The binder covers an exposed strand of L-2,4-diaminobutyric acid acetyltransferase from Wolinella succinogenes, together with parts of the neighbouring helix and sheet.

The target's sequence: MFRPPSIKDAKKIWELIGRCKPLDINSPYCYALIGRDFFDSSIVYEEEGRIKGVVIGYLRPRAPERLFVWQVAIEAKSRGKGIAKRAIEAILKNLERKGHCIQAIEATYTPSNLASKALFHALGREWKVVWIEENFLEGALLSAQEAHEEEWLITLPFSSEALGVQGANHANL

The starting minibinder, 64 residues long: DEDDEDEFEKLLRWFRNNGNGKEIRIYDYDDDKPILAAKSEAEIEEFLSKMPTEMLKKILKALQ

Structure prediction before any mutation:
Amino acid sequence: MFRPPSIKDAKKIWELIGRCKPLDINSPYCYALIGRDFFDSSIVYEEEGRIKGVVIGYLRPRAPERLFVWQVAIEAKSRGKGIAKRAIEAILKNLERKGHCIQAIEATYTPSNLASKALFHALGREWKVVWIEENFLEGALLSAQEAHEEEWLITLPFSSEALGVQGANHANL
Amino acid sequence: DEDDEDEFEKLLRWFRNNGNGKEIRIYDYDDDKPILAAKSEAEIEEFLSKMPTEMLKKILKALQ
């Protein structure tokens, strides 16, 4: 079941992301702020009272027609079932329902994060769009005590038509 | 003058202004490999010059 996050989910989200090495983990306080302020652009996947997945995103303040997908975490036993892709589409449906006109999604990934790259490439193929990748942040800018890989930025154009076939009968969702 | 630019010239200007030292890859959904993979403005220009206008329009839309 997909639902928005709330402040009360902060520790559970933190625990999930902590089990999803090698994702960068933020503080529980960060995830509380996500639940308070960015619940419309984020989503949790919950089964039997357990959070098994999360997608954290925000509308870019300087380009609010663009959803930045910040973190995607699916627990190991739930991977390979299309949950992350469905979560991103559920966020987009919610934003549209709330009156936003989203024209693209953006995400970053490191070259070694093949799962993240594959996710966004699969979305581009499903949506039948042309999409762009560019190097974005040099590793040196992100390295502190440990070396950090460079970050690539992927931009996928989006229109509500990509969801119209799935959402033609909203009662069945 | 900018209002009279074709899609090719609009894309070159965008990459000149925003692609500063960046490596760029562009994918079309039905291709397994990127349709453009470039590390310089000269390479970007060469790739774009071989594309049909309809593809240039799709790329321009993805940048907007």

Every structure and binding effect here comes from calculation, not experiment.

Binder residues Glu23, Arg25, Tyr27 and Tyr29 form backbone hydrogen bonds with target residues Asn135, Glu133, Trp131 and Val129, respectively. The binder's third helix rests on the target's Val130, Ile132 and Pro157. Each candidate is made from the baseline, the best design so far.

## Candidate 1

Do E23D, K58E and I59F weaken binding? Yes, predicted binding falls sharply.

The shorter Asp23 keeps its backbone pairing with target Asn135 but loses another hydrogen bond to it. In the binder's third helix, Glu58 leaves target Val130 while Phe59 settles against it. Lysine's long hydrocarbon stem may suit that valine better than glutamate does.

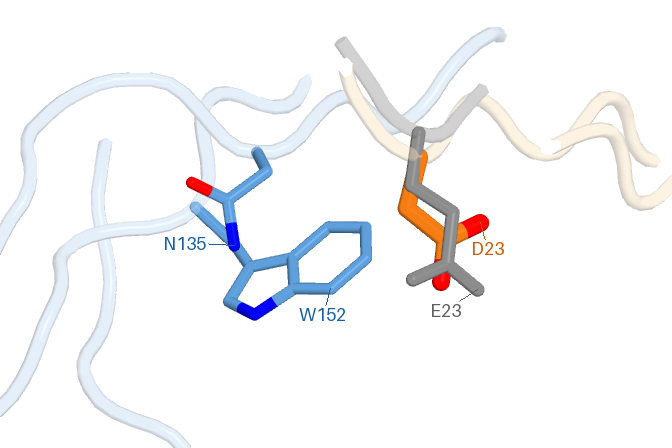
E23D is shown with the old side chain gray, the new one orange, and target Asn135 and Trp152 blue. In every panel, a dashed line is a polar contact in that particular model; the description keeps to bonds found in a majority of the models.

## Candidate 2

How do K22L, R25W and Y27V change binding? They erode it severely in the prediction.

In the baseline, Lys22 forms a salt bridge with target Glu134, Arg25 lies against target Trp152, and Tyr27 against target His121, Trp131 and Glu133. The edited binder cannot be placed reliably, so there are no new contacts to interpret.

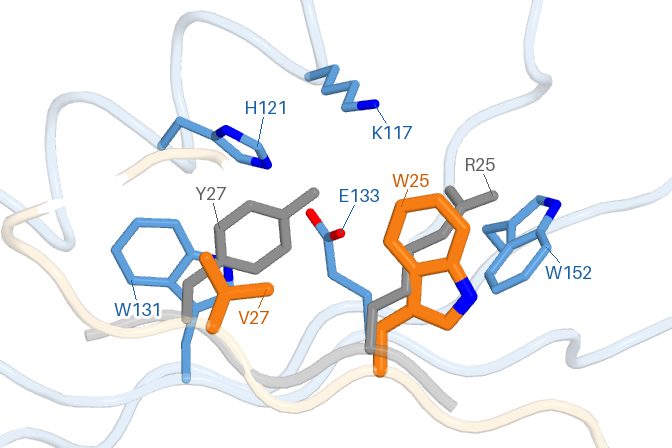
Y27V and R25W appear with target Lys117, His121, Trp131, Glu133 and Trp152.

## Candidate 3

Is the binder worse after R25Q, D28H and A62Y? Yes, it is predicted to bind far worse.

On the binder's strand, Gln25 and His28 preserve the old packing. In its helix, Tyr62 trades target Ile132 for Val129 and Val130, while Lys58 loses target Val130 and Leu63 its hydrogen bond to target Arg66. The bulky ring may displace the helix.

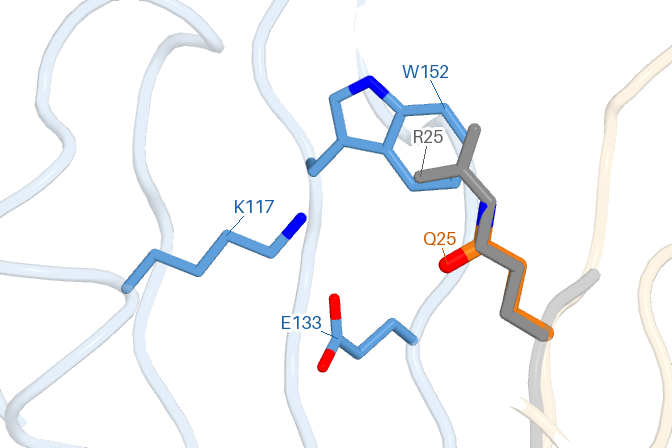
R25Q appears with target Lys117, Glu133 and Trp152.

## Candidate 4

Are K22Y, E23K and L63D together beneficial, detrimental or neutral? Detrimental, by the calculation.

Tyr22 gives up the salt bridge to target Glu134, and Lys23 comes off target Trp152. Asp63 only grazes target Ile132, a nonpolar surface that leucine covers in the baseline. New contacts, including a salt bridge from Arg25 to target Glu133, apparently cannot compensate.

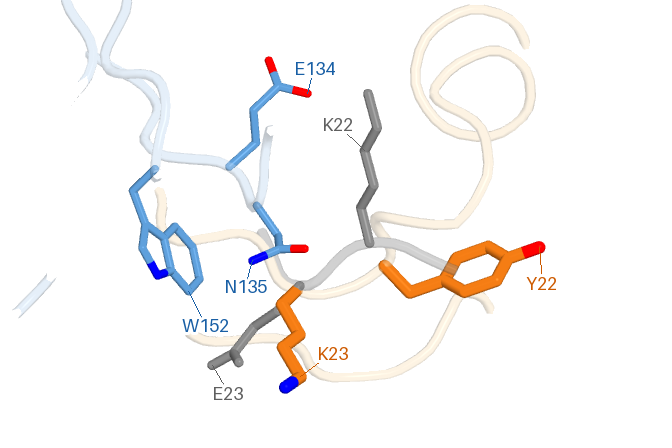
E23K and K22Y appear with target Glu134, Asn135 and Trp152.

## Candidate 5

Is the candidate with I24L, D28E and Q64N a stronger binder than the baseline? No, it is predicted to be weaker.

On the binder's strand, Leu24 shifts from target Glu134 to Ile132, and the longer Glu28 largely slips off target Val130. The binder's last residue stays peripheral. Polar contacts to target Glu133 also form, so the contacts do not clearly explain the decline.

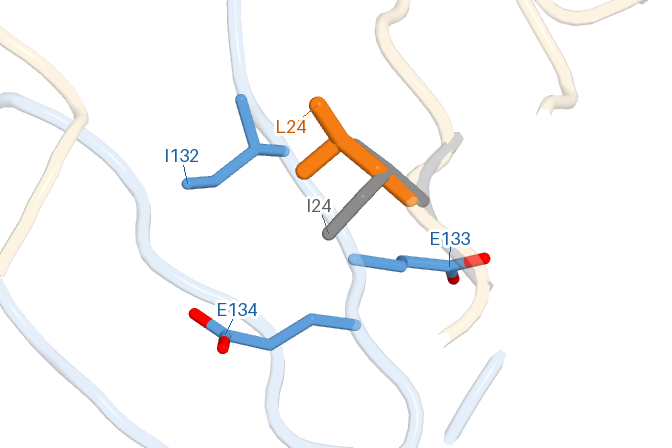
I24L appears with target Ile132, Glu133 and Glu134.

## Candidate 6

Does the binder attach better after E7T, N20K and L63V? Yes, it is predicted to, and this candidate replaces the starting design as the baseline.

Binder positions 7 and 20 have no lasting target contact before or after. Val63 stays on target Ile132 but loses the backbone hydrogen bond to Arg66. Elsewhere, Tyr27 gains a hydrogen bond to target Glu133 and Lys61 meets target Pro157. The gain may be indirect, and no single edit can claim it.

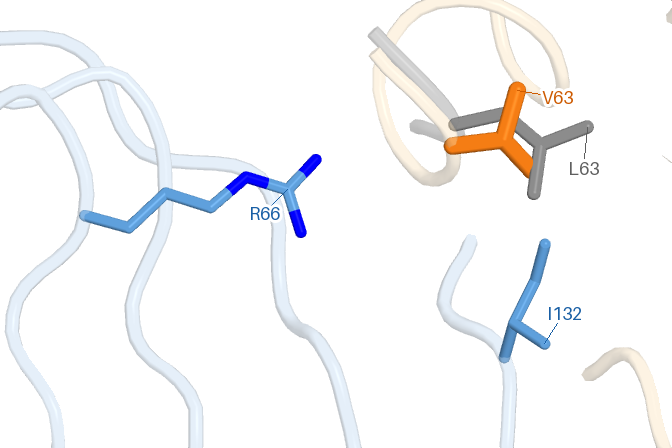
L63V appears with target Arg66 and Ile132.

## Candidate 7

Do E23K, Y29F and K61Y weaken binding? No, computed binding looks unaffected, and the baseline stays.

Lys23 and Phe29 preserve their predecessors' contacts, suggesting that neither the negative charge nor the hydroxyl is essential. Tyr61 remains on target Pro157 and adds a hydrogen bond to the backbone of target Phe158, while Tyr27 loses its bond to target Glu133.

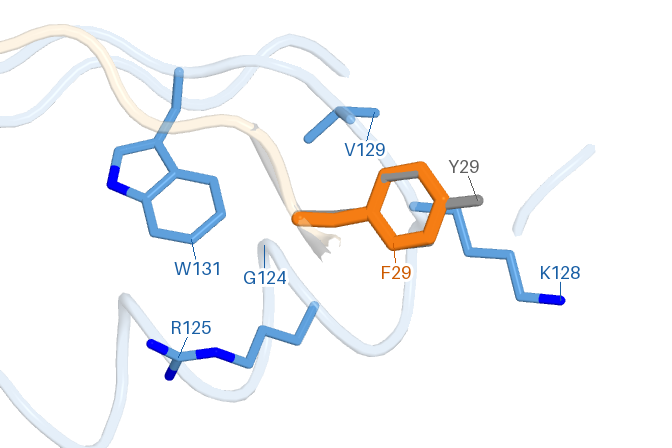
Y29F appears with target Arg125, Lys128 and Val129.

## Candidate 8

What do F15V, K22F and E23F do to binding? They are predicted to erode it.

Phe23 lies across the target's Glu134, Asn135 and Trp152, but Phe22 cannot make lysine's salt bridge to Glu134. In the binder's first helix, Val15 loses a glancing contact with target Ile132. Extra packing seems a poor substitute for the charge pair.

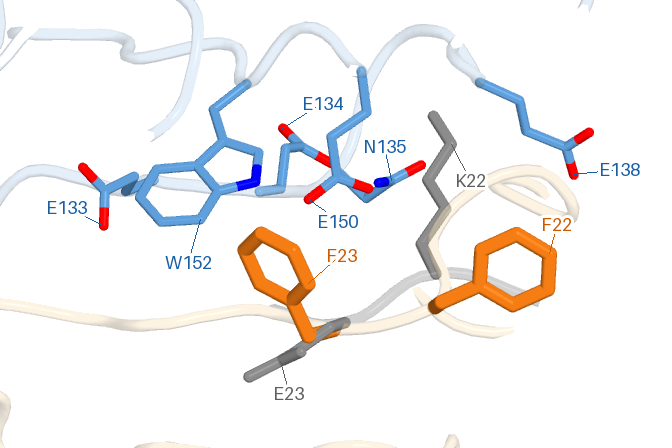
E23F and K22F appear with target Glu134, Asn135, Glu138 and Trp152.

## Candidate 9

Is the binder worse than the baseline after Y29N, D31E and K61T? Yes, it is expected to bind worse.

Asn29 keeps the backbone bond to target Val129 but no longer covers that residue as the ring does, and binder Asp28 loses target Val130. Thr61 still meets target Pro157, and Glu31 merely brushes target Arg125. Thinner packing around position 29 is a plausible cause.

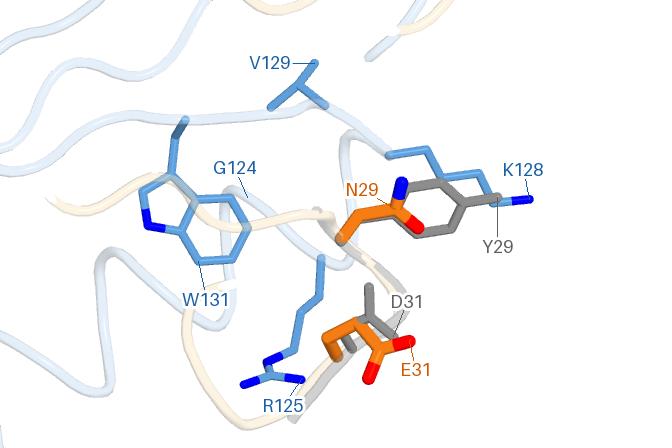
Y29N and D31E appear with target Arg125, Lys128 and Val129.

## Candidate 10

Would you call Y27L, M55I and K61I beneficial, detrimental or neutral? Strongly detrimental, as modelled.

Leu27 keeps the strand pairing but loses target His121 and the hydrogen bond to Glu133, probably because it lacks tyrosine's reach and hydroxyl. In the binder's helix, Ile55 loses methionine's contact with target Val130, while Ile61 stays on target Pro157. Either site of loss could matter.

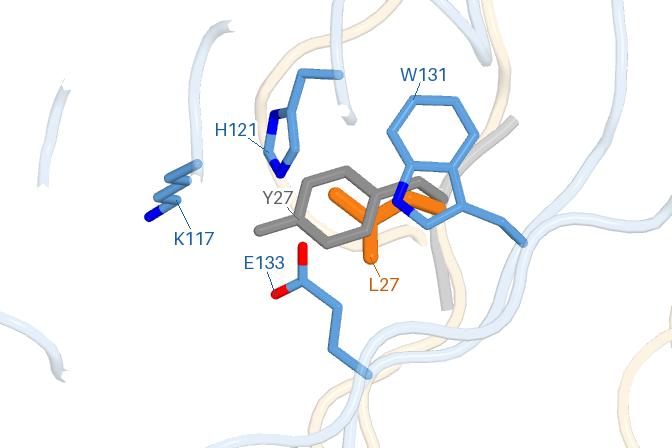
Y27L appears with target His121, Trp131 and Glu133.

## Candidate 11

Do Y29L, K58L and K61E make a stronger binder than the baseline? No, the prediction is much weaker.

Leu29 loses both packing and backbone pairing with target Val129, which may loosen that end of the paired strands. Leu58 still rests on target Val130, but Glu61 hardly reaches target Pro157.

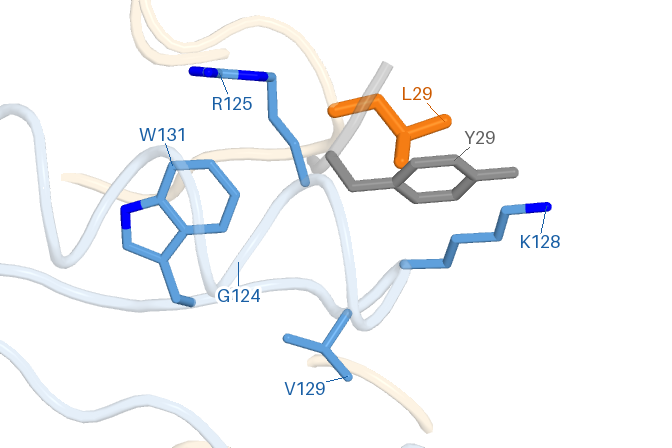
Y29L appears with target Arg125, Lys128 and Val129.

## Candidate 12

After D28L, K58R and Q64D, does the binder attach better than before? No, it is computed to attach far less well.

Leu28 mostly withdraws from target Val130 despite being more hydrophobic than aspartate. Binder Met55 loses that valine too, although Arg58 keeps it. At the binder's tip, Asp64 drops a backbone hydrogen bond to target Arg66. Uncovering Val130 may contribute to the fall.

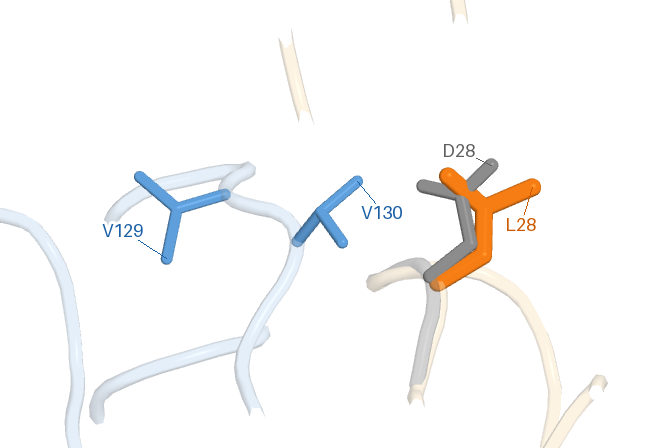
D28L appears with target Val129 and Val130.

## Candidate 13

Do G21Q, Y27E and Y29F weaken binding? Yes, by a large predicted margin.

Glu27 loses target His121 and puts a negative charge beside target Glu133. In the binder's loop, Gln21 makes no lasting contact and Glu23 loses a hydrogen bond to target Asn135. Phe29 keeps its contacts and adds target Arg125, so suspicion falls on repulsion and lost packing at position 27.

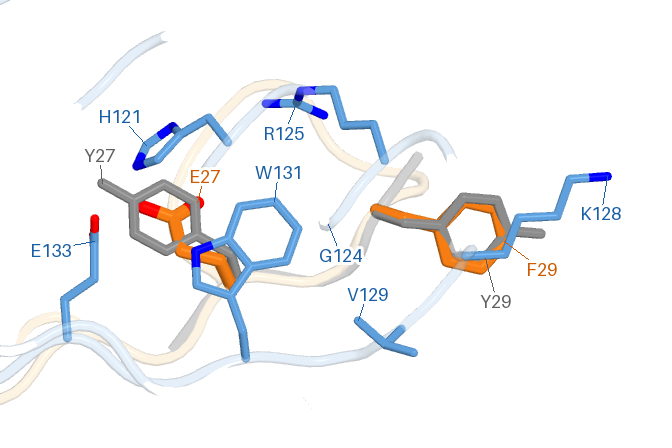
Y27E and Y29F appear with target His121, Arg125, Val129, Trp131 and Glu133.

## Candidate 14

How does binding respond to K22N, Y29E and D32S? It declines in the prediction.

Asn22 reduces the salt bridge with target Glu134 to a hydrogen bond. Glu29 loses its backbone pairing and only skims the target's Arg125, Lys128 and Val129, despite the positive charges there. Ser32 stays clear of the target. Binder Asp31 gains target His121 and Arg125, apparently too little to offset these and other losses along the strand.

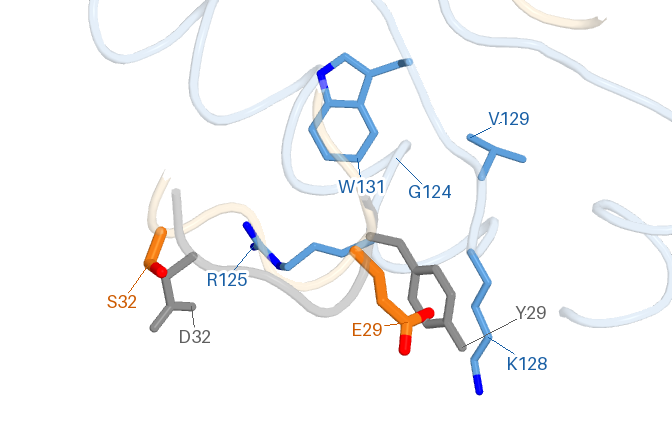
Y29E and D32S appear with target Arg125, Lys128 and Val129.

## Candidate 15

Is the binder worse after K22G, Y27E and K61N? Yes, its modelled binding is far worse.

Glu27 again loses target His121 and faces the like charge of Glu133. Gly22 has no side chain to offer target Glu134, and Asn61 scarcely meets target Pro157. A new salt bridge from binder Asp32 to target Arg125 does not rescue the candidate.

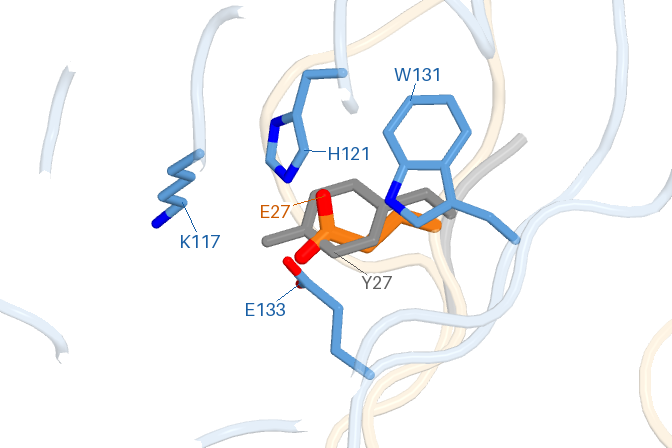
Y27E appears with target His121, Trp131 and Glu133.

## Candidate 16

Are R25I, D32P and K58R beneficial, detrimental or neutral? Beneficial, by prediction, and all three enter the baseline.

Ile25 keeps the backbone bond to target Glu133 and the contact with Trp152, while removing a positive charge near target Lys117. Its branched side chain also suits a strand. Arg58 stays on target Val130, and Pro32 grazes target Arg125. Binder Tyr29 now rests on that arginine, though Tyr27 loses its hydrogen bond to Glu133. Relief of repulsion may help, but candidate 3 also removes that charge and fares badly amid other edits, so the credit is uncertain.

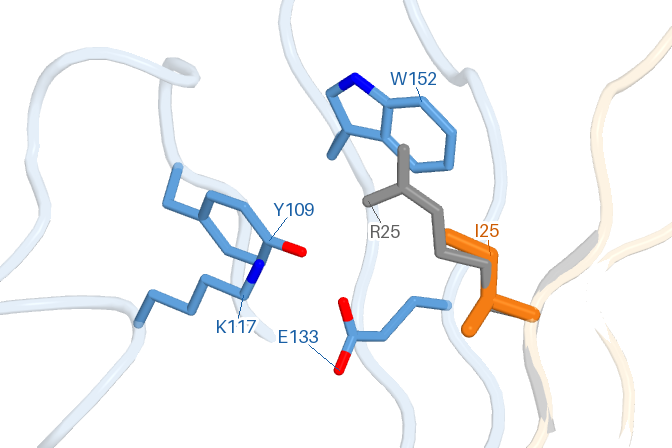
R25I appears with target Lys117, Glu133 and Trp152.

## What this target wants

The best design overall carries E7T, N20K, R25I, D32P, K58R and L63V. It is predicted to bind better than the start, with a confidently modelled interface.

Its sequence: DEDDEDTFEKLLRWFRNNGKGKEIIIYDYDDPKPILAAKSEAEIEEFLSKMPTEMLKRILKAVQ

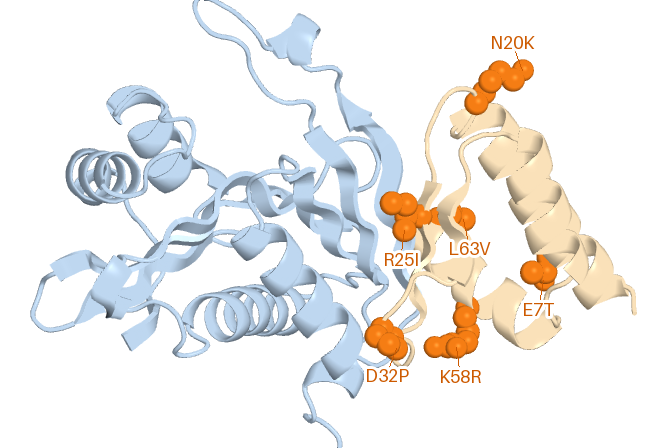
The final complex shows the target in pale blue, the binder in pale orange, and side chains that differ from the start as orange spheres.

Because the edits come in groups, preferences at single positions are inferences. The predictions favor backbone pairing through binder positions 23, 25, 27 and 29. Position 23 accepts glutamate or lysine, and isoleucine at 25 suits the space by target Trp152 and Lys117. Tyrosine is favored at 27, across target His121, Trp131 and Glu133, as is an aromatic ring at 29, against target Lys128 and Val129. Lysine at 22 supplies the charge partner for target Glu134.

On the target's nonpolar patch, the predictions favor covering Val130 with binder Asp28 and a long side chain such as arginine or lysine at 58. They also favor a small alanine at 62 against target Ile132 and Pro157, and a residue at 61 that reaches that proline.

They disfavor an acid at 27, losing the ring at 27 or 29, giving up the positive charge at 22, adding bulk at 62, and edits that pull the binder off target Val130.